# Side-chain changes in a minibinder against DarP

A protein surface that mixes charged, polar and nonpolar groups poses a chemical problem: a binder must repay the cost of displacing water from each group it covers. The helices and adjoining loop at this site on DarP, a ribosomal maturation protein from a Gammaproteobacteria bacterium, presented such a mixture.

Target sequence: MDNTQPEHDEPEIKSRTQKKREAEALQAIGERLVGLSDKQLKQLNLPETLFDSIKQAQSIHAHGGKKRQLQYIGKLMRDENLDMDSITHLLAQIDTQASAENQAFKAIEQWRDRLVEEGNQAVSLLLEQYPQADVQQIRQLVRNANNKKNEKLAKKSKKAIFQLIKQLMTDNQE

Starting 70-residue minibinder: SAEEERRIDADYDREDGELLERLQQLYKELPPAAAKSEEAAAEVKRQIAEVKRRRAEADERFQREMREAA

Structure prediction before any mutation:
Amino acid sequence: MDNTQPEHDEPEIKSRTQKKREAEALQAIGERLVGLSDKQLKQLNLPETLFDSIKQAQSIHAHGGKKRQLQYIGKLMRDENLDMDSITHLLAQIDTQASAENQAFKAIEQWRDRLVEEGNQAVSLLLEQYPQADVQQIRQLVRNANNKKNEKLAKKSKKAIFQLIKQLMTDNQE
Amino acid sequence: SAEEERRIDADYDREDGELLERLQQLYKELPPAAAKSEEAAAEVKRQIAEVKRRRAEADERFQREMREAA
């Protein structure tokens, strides 16, 4: 019987803290909705009043006016019987996509740096993962990227390597 | 000895580059071969394995020659 009586004040403190956290979470969701595109907002089938209020908030640039509109949006969200599971699912998908894009950019940079530093060993690894890679083209770009006598050519070649790897990764997602 | 190391590196780069170009060609041949038969795919895979073995031998020779030139 280890879950016996909480302190007299704990239920009241928990209730106020929990209600504050829930209100803050709903307010944060409302703010996220204001940041969405029209296409994304239409996927949610929001009540027309709420959709219009979000659109108005997007056009308000004055900090105080926007804050009042966001508070009104929060009220509408509490009063409407919204499908919160659909809303939170869409927001999670957006966050996942943004994280994936950042990781893809880092992966391209890592391939570029490995190719410049490791030469043929990195070309071999790239070819194993992307069999359609053009070995002659990549090896020429790597040689040019390592040309210490022509800094402009080296910089241009590193950019070309980045774009080549980006294209290889995009084509392979099919 | 710096000149000798550059020559060893250039020879290895040319040799291994040719092996990489062969490997690229074999990778391009593999899907059509697999569409024809298991036997055709297996022959291309055998040639891929042989090129990889030759690359490992070239790398090992390069490393030994660089140690000796140092």

All structures and binding outcomes here were computed predictions, and none was measured experimentally. Each step altered the incumbent, the best design up to that point, and was compared with it. Changed residues always belonged to the binder, and the contact partners named for them belonged to the target.

## The middle of the first helix and its surroundings

Step 1 combined p.Leu20Arg, p.Glu21Lys and p.Arg55Asn. Leu20 had rested against the target's Asn120, Val123 and Ser124, Glu21 against Val135, and Arg55 had hydrogen-bonded to Ser124. The result was a large predicted loss, with no reliable placement of the binder. Burying a charge at position 20 may have been costly, but the three effects could not be separated.

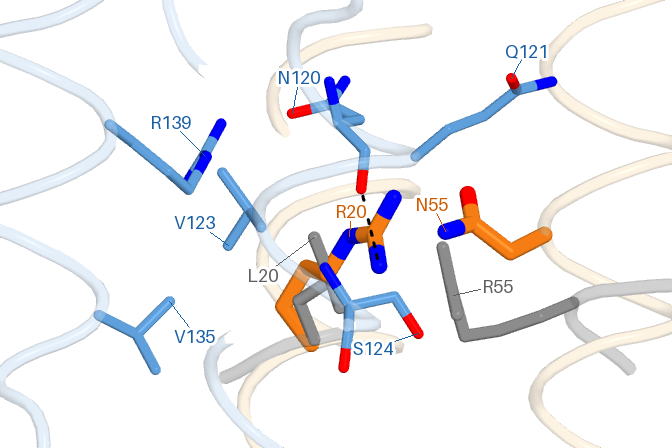
p.Leu20Arg and p.Arg55Asn near target Asn120, Val123 and Ser124, with old side chains in gray, new ones in orange and target residues in blue. Dashes in these pictures mark polar contacts in a single prediction; a bond that most other predictions lack is treated as absent in the text.

Step 2 tested p.Glu21Arg, reversing the charge of the residue lying against Val135. Computed binding went down. Arginine kept that contact, so packing did not explain the loss; repulsion from the target's nearby Arg139 was one possibility.

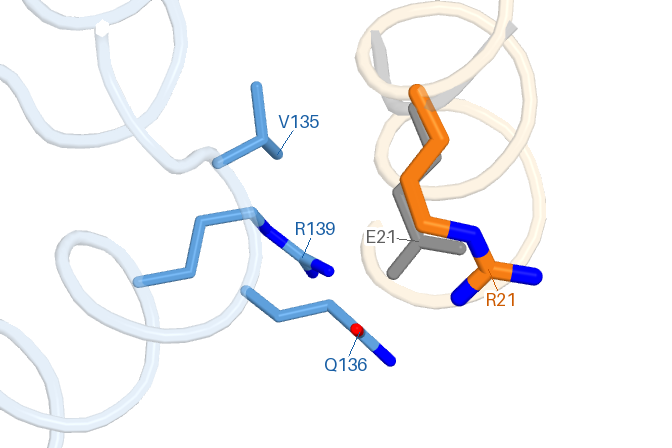
p.Glu21Arg with target Val135, Gln136 and Arg139.

In step 3, p.Gln24Glu replaced a glutamine that contacted Leu127, Asp134 and Val135 and hydrogen-bonded to the Val135 backbone. The modelled interaction became much weaker, and no dependable arrangement emerged. Glutamate has nearly the same shape, which suggested that the position needed a neutral amide able to donate hydrogen bonds.

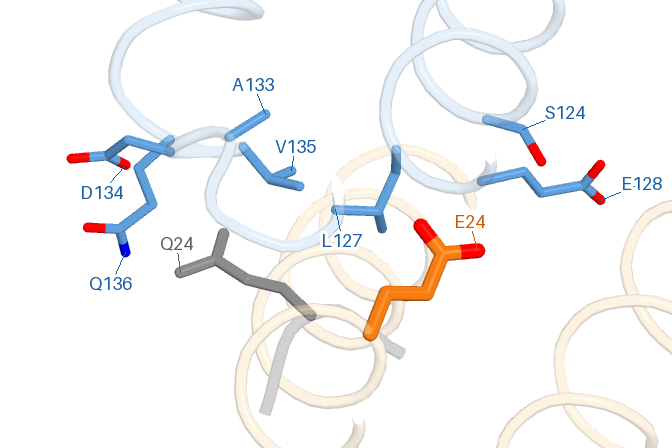
p.Gln24Glu laid onto the earlier pose, with target Leu127, Asp134 and Val135.

Step 4 joined p.Asp16Arg, p.Leu20Arg and p.Gln24Asp. Asp16 had hydrogen-bonded to Asn120, while Leu20 and Gln24 covered the stretch from Asn120 to Val135. The set was predicted to be severely damaging and left the binder's placement uncertain. Charges at positions 20 and 24 were plausible causes, though none of these changes was tested alone.

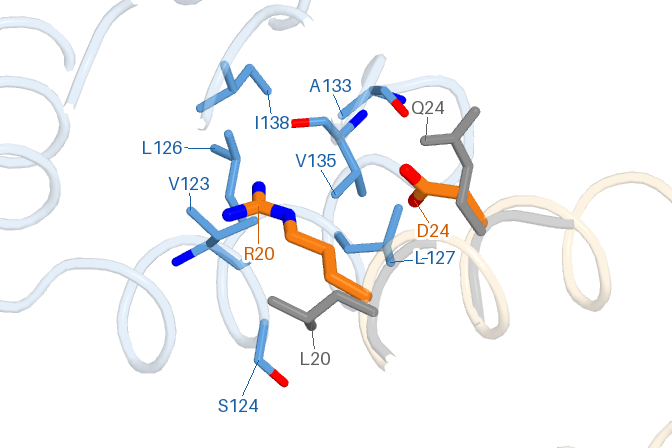
p.Leu20Arg and p.Gln24Asp laid onto the earlier pose, with target Val123, Leu127 and Val135.

Step 5, p.Glu21Asp, shortened the side chain touching Val135 while keeping its charge. Computed binding fell sharply. Aspartate only grazed Val135 and Gln136, suggesting that glutamate's extra methylene had supplied useful cover for the valine. Aspartate's lower helix propensity may also have contributed.

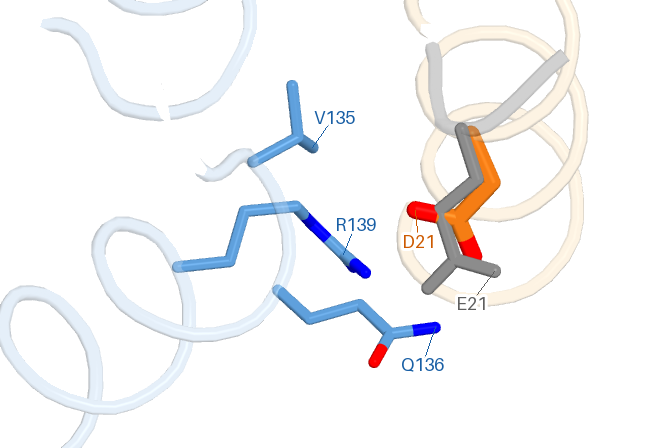
p.Glu21Asp with target Val135, Gln136 and Arg139.

Step 6 introduced p.Gly17Thr where glycine had made only marginal contact with Asn120 and Arg139. A large predicted loss followed, without a credible model of the complex. The branched side chain probably did not fit where the binder's helix ran close to the target.

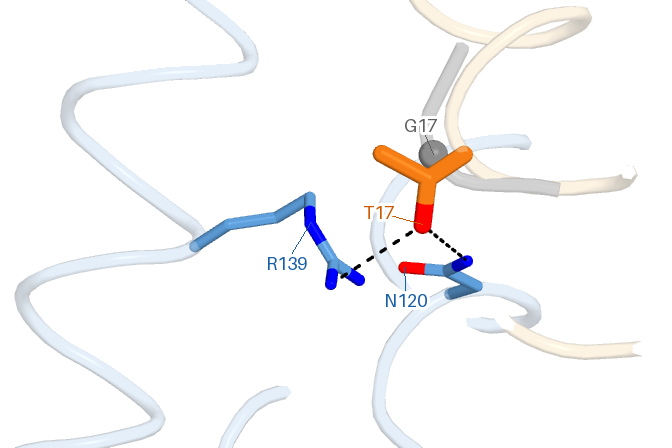
p.Gly17Thr with target Asn120 and Arg139.

## The arginine patch and the second helix

In step 7, p.Asp13Trp replaced an aspartate that hydrogen-bonded to Asn120 and engaged Arg139 through both a salt bridge and a backbone hydrogen bond. The modelled interaction got stronger, and this design became the incumbent. Trp13 kept the backbone bond and lay against Asn120, Arg139 and Arg143. An indole ring can cover arginine's aliphatic stem and attract its flat cationic head, which probably outweighed an exposed salt bridge.

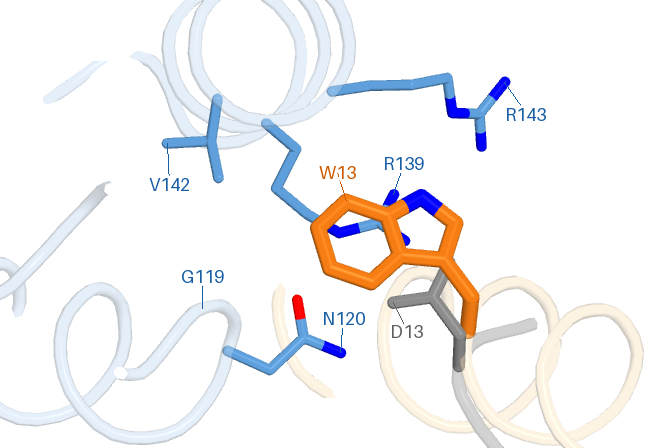
p.Asp13Trp with target Asn120, Arg139 and Arg143.

Step 8 made p.Lys52Gln on the second helix. Lys52 had formed a salt bridge with Glu128 in the starting design but by now scarcely reached it. The change was predicted to be damaging and was not kept. Gln52 only brushed Ser124, and the first helix's contacts shifted: Leu20 gained Leu127, Glu21 traded Val135 for Gln136, Tyr12 lost Gln121 and Trp13 lost Asn120. Reduced attraction to Glu128 may have allowed this rearrangement.

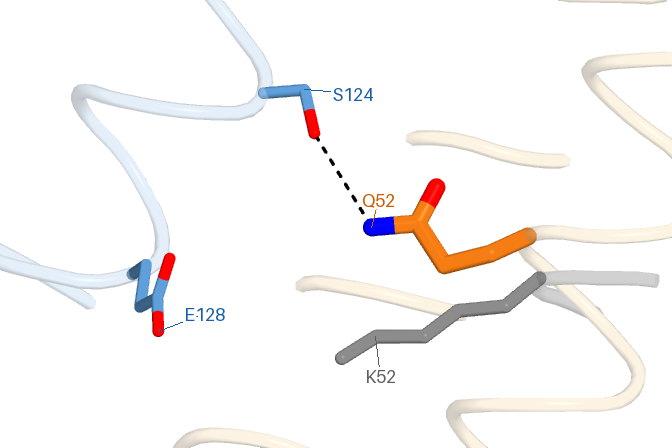
p.Lys52Gln with target Ser124 and Glu128.

Step 9 combined p.Glu21Leu, p.Lys52Gln and p.Arg55Met, whose original residues had respectively touched Val135, skimmed Glu128 and hydrogen-bonded to Ser124. Computed binding went up, and all three changes were carried forward. Leu21 sat against Val135, Gln52 had no stable partner, and Met55 made only faint contact with Ser124. Elsewhere, Tyr12 switched its hydrogen bond from Gln121 to Asn120, Asp16 and Leu20 engaged Arg139, and Trp13 and Leu20 left Asn120. Pairing leucine with valine made chemical sense, but no single change could be credited.

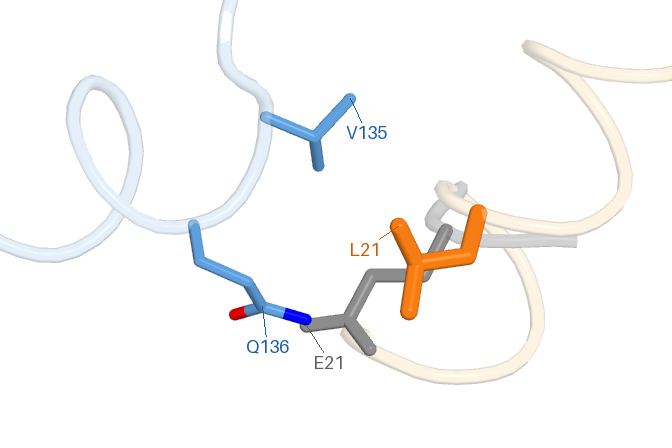
p.Glu21Leu with target Val135 and Gln136.

## Along the contact face of the first helix

Step 10, p.Trp13Asp, restored the original residue in place of a ring that now covered Arg139, Gln140 and Arg143. The modelled interaction weakened greatly. Asp13 formed salt bridges with both arginines, but the binder lost the bridge from Asp9 to Arg143 and the bond from Tyr12 to Asn120. Charge pairing at position 13 apparently could not replace broad aromatic contact.

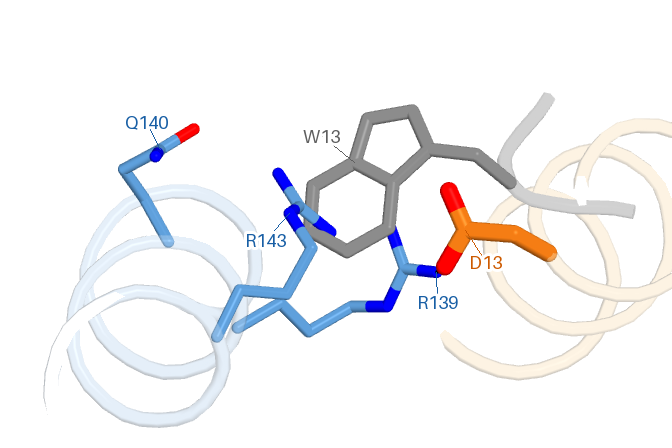
p.Trp13Asp with target Arg139, Gln140 and Arg143.

Step 11 brought together p.Tyr12Val, p.Gln24Glu and p.Lys28Phe. Tyr12 had hydrogen-bonded to Asn120, and Lys28 had lain against Pro131 and Gln132. Gln24 had contacted Leu127 and Val135 while bonding to the backbone of Pro131 and Ala133. The predicted loss was large, and the binder found no well-defined position. Glu24 could have sufficed to cause this, given step 3, so the other two changes remained unresolved.

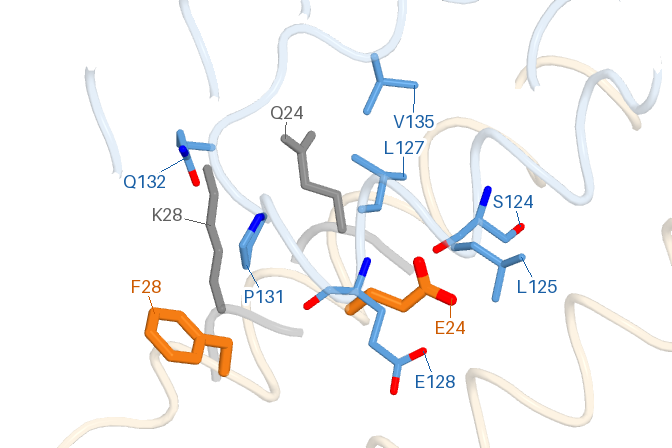
p.Gln24Glu and p.Lys28Phe laid onto the earlier pose, with target Leu127, Pro131, Gln132 and Val135.

In step 12, p.Trp13Gln put a neutral amide in place of the ring spanning Arg139, Gln140 and Arg143. Computed binding dropped steeply. Gln13 retained the backbone bond to Arg139 and added another hydrogen bond to it, which seemed poor compensation for the lost packing.

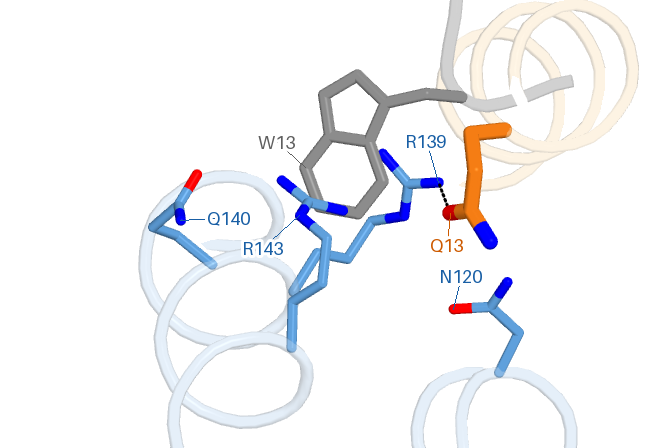
p.Trp13Gln with target Asn120, Arg139, Gln140 and Arg143.

Step 13 exchanged the same ring on the arginine patch for a shorter amide, p.Trp13Asn. This was predicted to be highly damaging. Only the backbone bond to Arg139 remained at this position, and Asp9 lost its bridge to Arg143. All three polar replacements thus pointed to the value of tryptophan's large, flat surface.

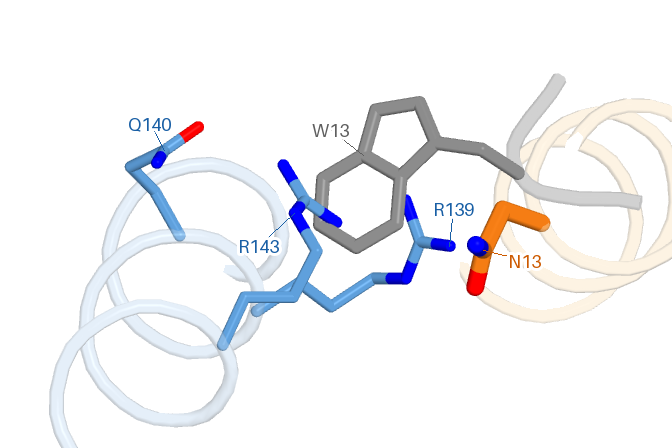
p.Trp13Asn with target Arg139, Gln140 and Arg143.

Step 14, p.Leu20Trp, enlarged a residue nestled against Val123 and Arg139. The modelled interaction was far weaker. The binder adopted a different pose, with Trp20 against the target's Gly65, Arg68 and Gln69 and hydrogen-bonded to Gln69. The ring was probably too bulky for the space leucine had filled.

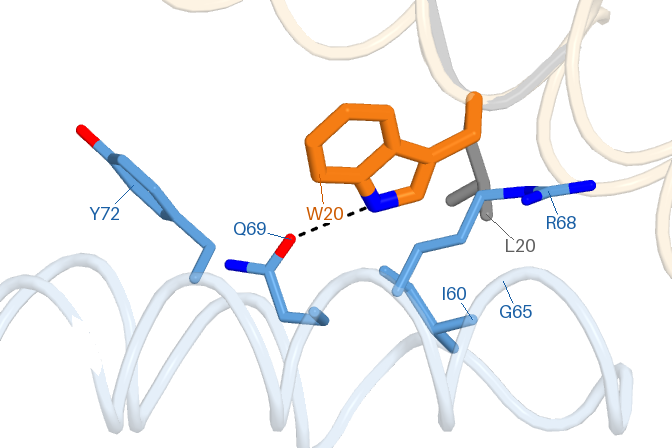
p.Leu20Trp with the old binder laid onto the new pose, near target Gly65, Arg68 and Gln69.

Step 15 applied p.Asp9Tyr to the aspartate that formed a salt bridge with Arg143. A predicted loss resulted. Tyrosine hardly reached the arginine, and although Leu20 regained contact with Asn120, this apparently did not replace the ion pair. Nearness to an arginine was not enough to make an aromatic ring useful.

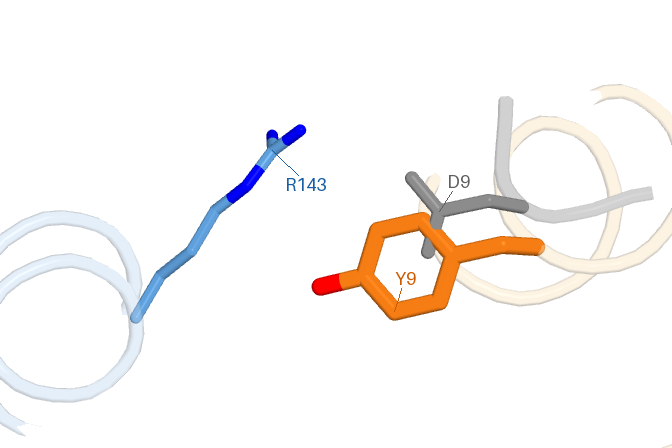
p.Asp9Tyr with target Arg143.

Step 16 combined p.Trp13Asn, p.Asp16Met and p.Leu20Gly. Trp13 had covered the arginine patch, Asp16 had bonded to Asn120 and paired with Arg139, and Leu20 had contacted Val123 and Arg139. Computed binding declined drastically, leaving no trustworthy pose. Asn13 had already been costly alone, and Gly20 probably left a cavity, so the result said little about Met16.

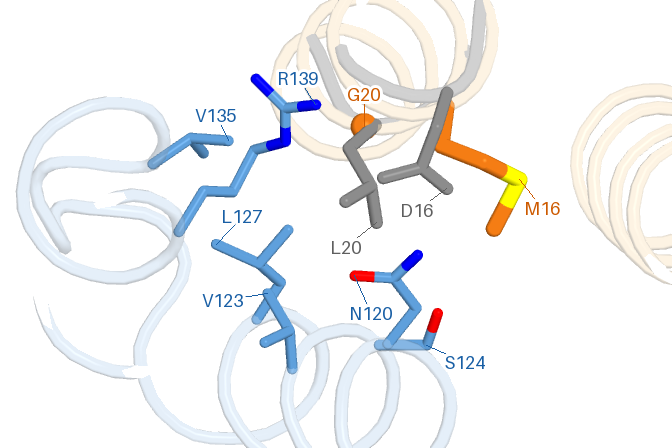
p.Leu20Gly and p.Asp16Met laid onto the earlier pose, with target Asn120, Val123 and Arg139.

Step 17 tested p.Asp16Met alone, giving up the hydrogen bond to Asn120 and the salt bridge to Arg139. The change was predicted to be advantageous and entered the incumbent. Met16 packed against Asn120. A flexible, helix-friendly side chain may have covered this surface without the cost of stripping water from a carboxylate. Its benefit had been hidden by its companions in step 16.

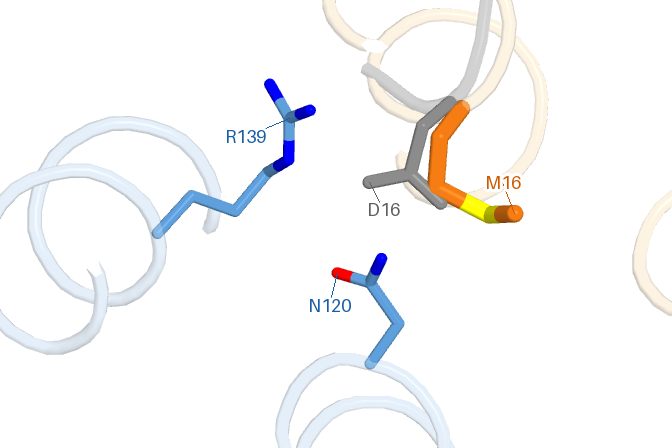
p.Asp16Met with target Asn120 and Arg139.

In step 18, p.Leu20Thr replaced the leucine contacting Val123, Ser124 and Arg139. The modelled interaction became much weaker, and the binder could not be placed with confidence. Shorter and more polar, threonine probably underfilled the space. Together with the other variants at position 20, this suggested a need for both leucine's size and its nonpolar character.

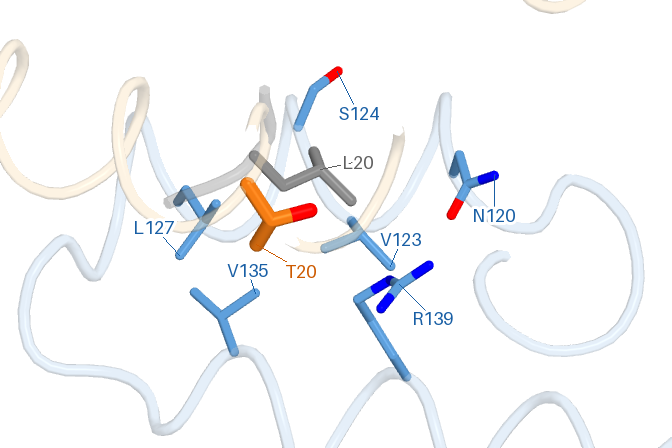
p.Leu20Thr laid onto the earlier pose, with target Val123, Ser124 and Arg139.

## The resulting interface

The best design came from step 17 and carried p.Asp13Trp, p.Asp16Met, p.Glu21Leu, p.Lys52Gln and p.Arg55Met. Its interface was modelled confidently, and its predicted binding was far stronger than that of the starting design.

Final sequence: SAEEERRIDADYWREMGELLLRLQQLYKELPPAAAKSEEAAAEVKRQIAEVQRRMAEADERFQREMREAA

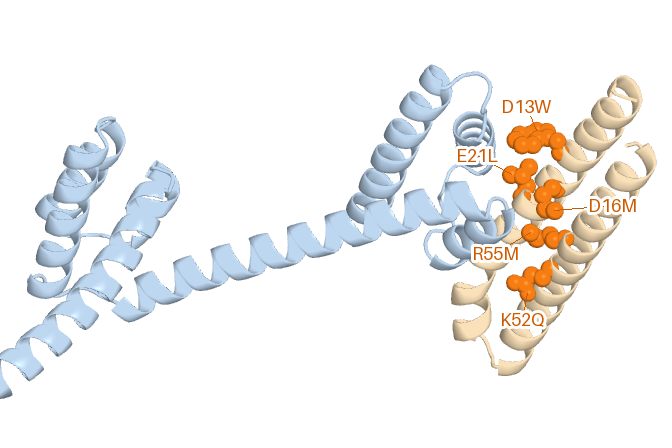
The whole final complex, with the target in pale blue, the binder in pale orange and side chains that differ from the start as orange spheres.

The predictions favored an interface carried by the binder's first helix. At one end, they favored acidic Asp9 beside the target's Arg143, a large aromatic Trp13 across Arg139 and Arg143, and nonpolar Met16 against Asn120. In the middle, they favored tiny Gly17, a medium-sized aliphatic Leu20 against Val123, Ser124 and Arg139, and a side chain at position 21, such as leucine, long enough to cover Val135. Toward the target's loop, they favored neutral Gln24, bonded to the backbone of Pro131 and Ala133. The binder's Tyr12, Leu23, Tyr27 and Lys28 also made contacts but were never varied individually.

The predictions disfavored tyrosine at binder position 9, smaller polar residues at 13, threonine at 17, bulkier or smaller replacements at 20, arginine or aspartate at 21, and a negative charge at 24. At positions 13 and 16, well-fitted packing was preferred even at the cost of a salt bridge.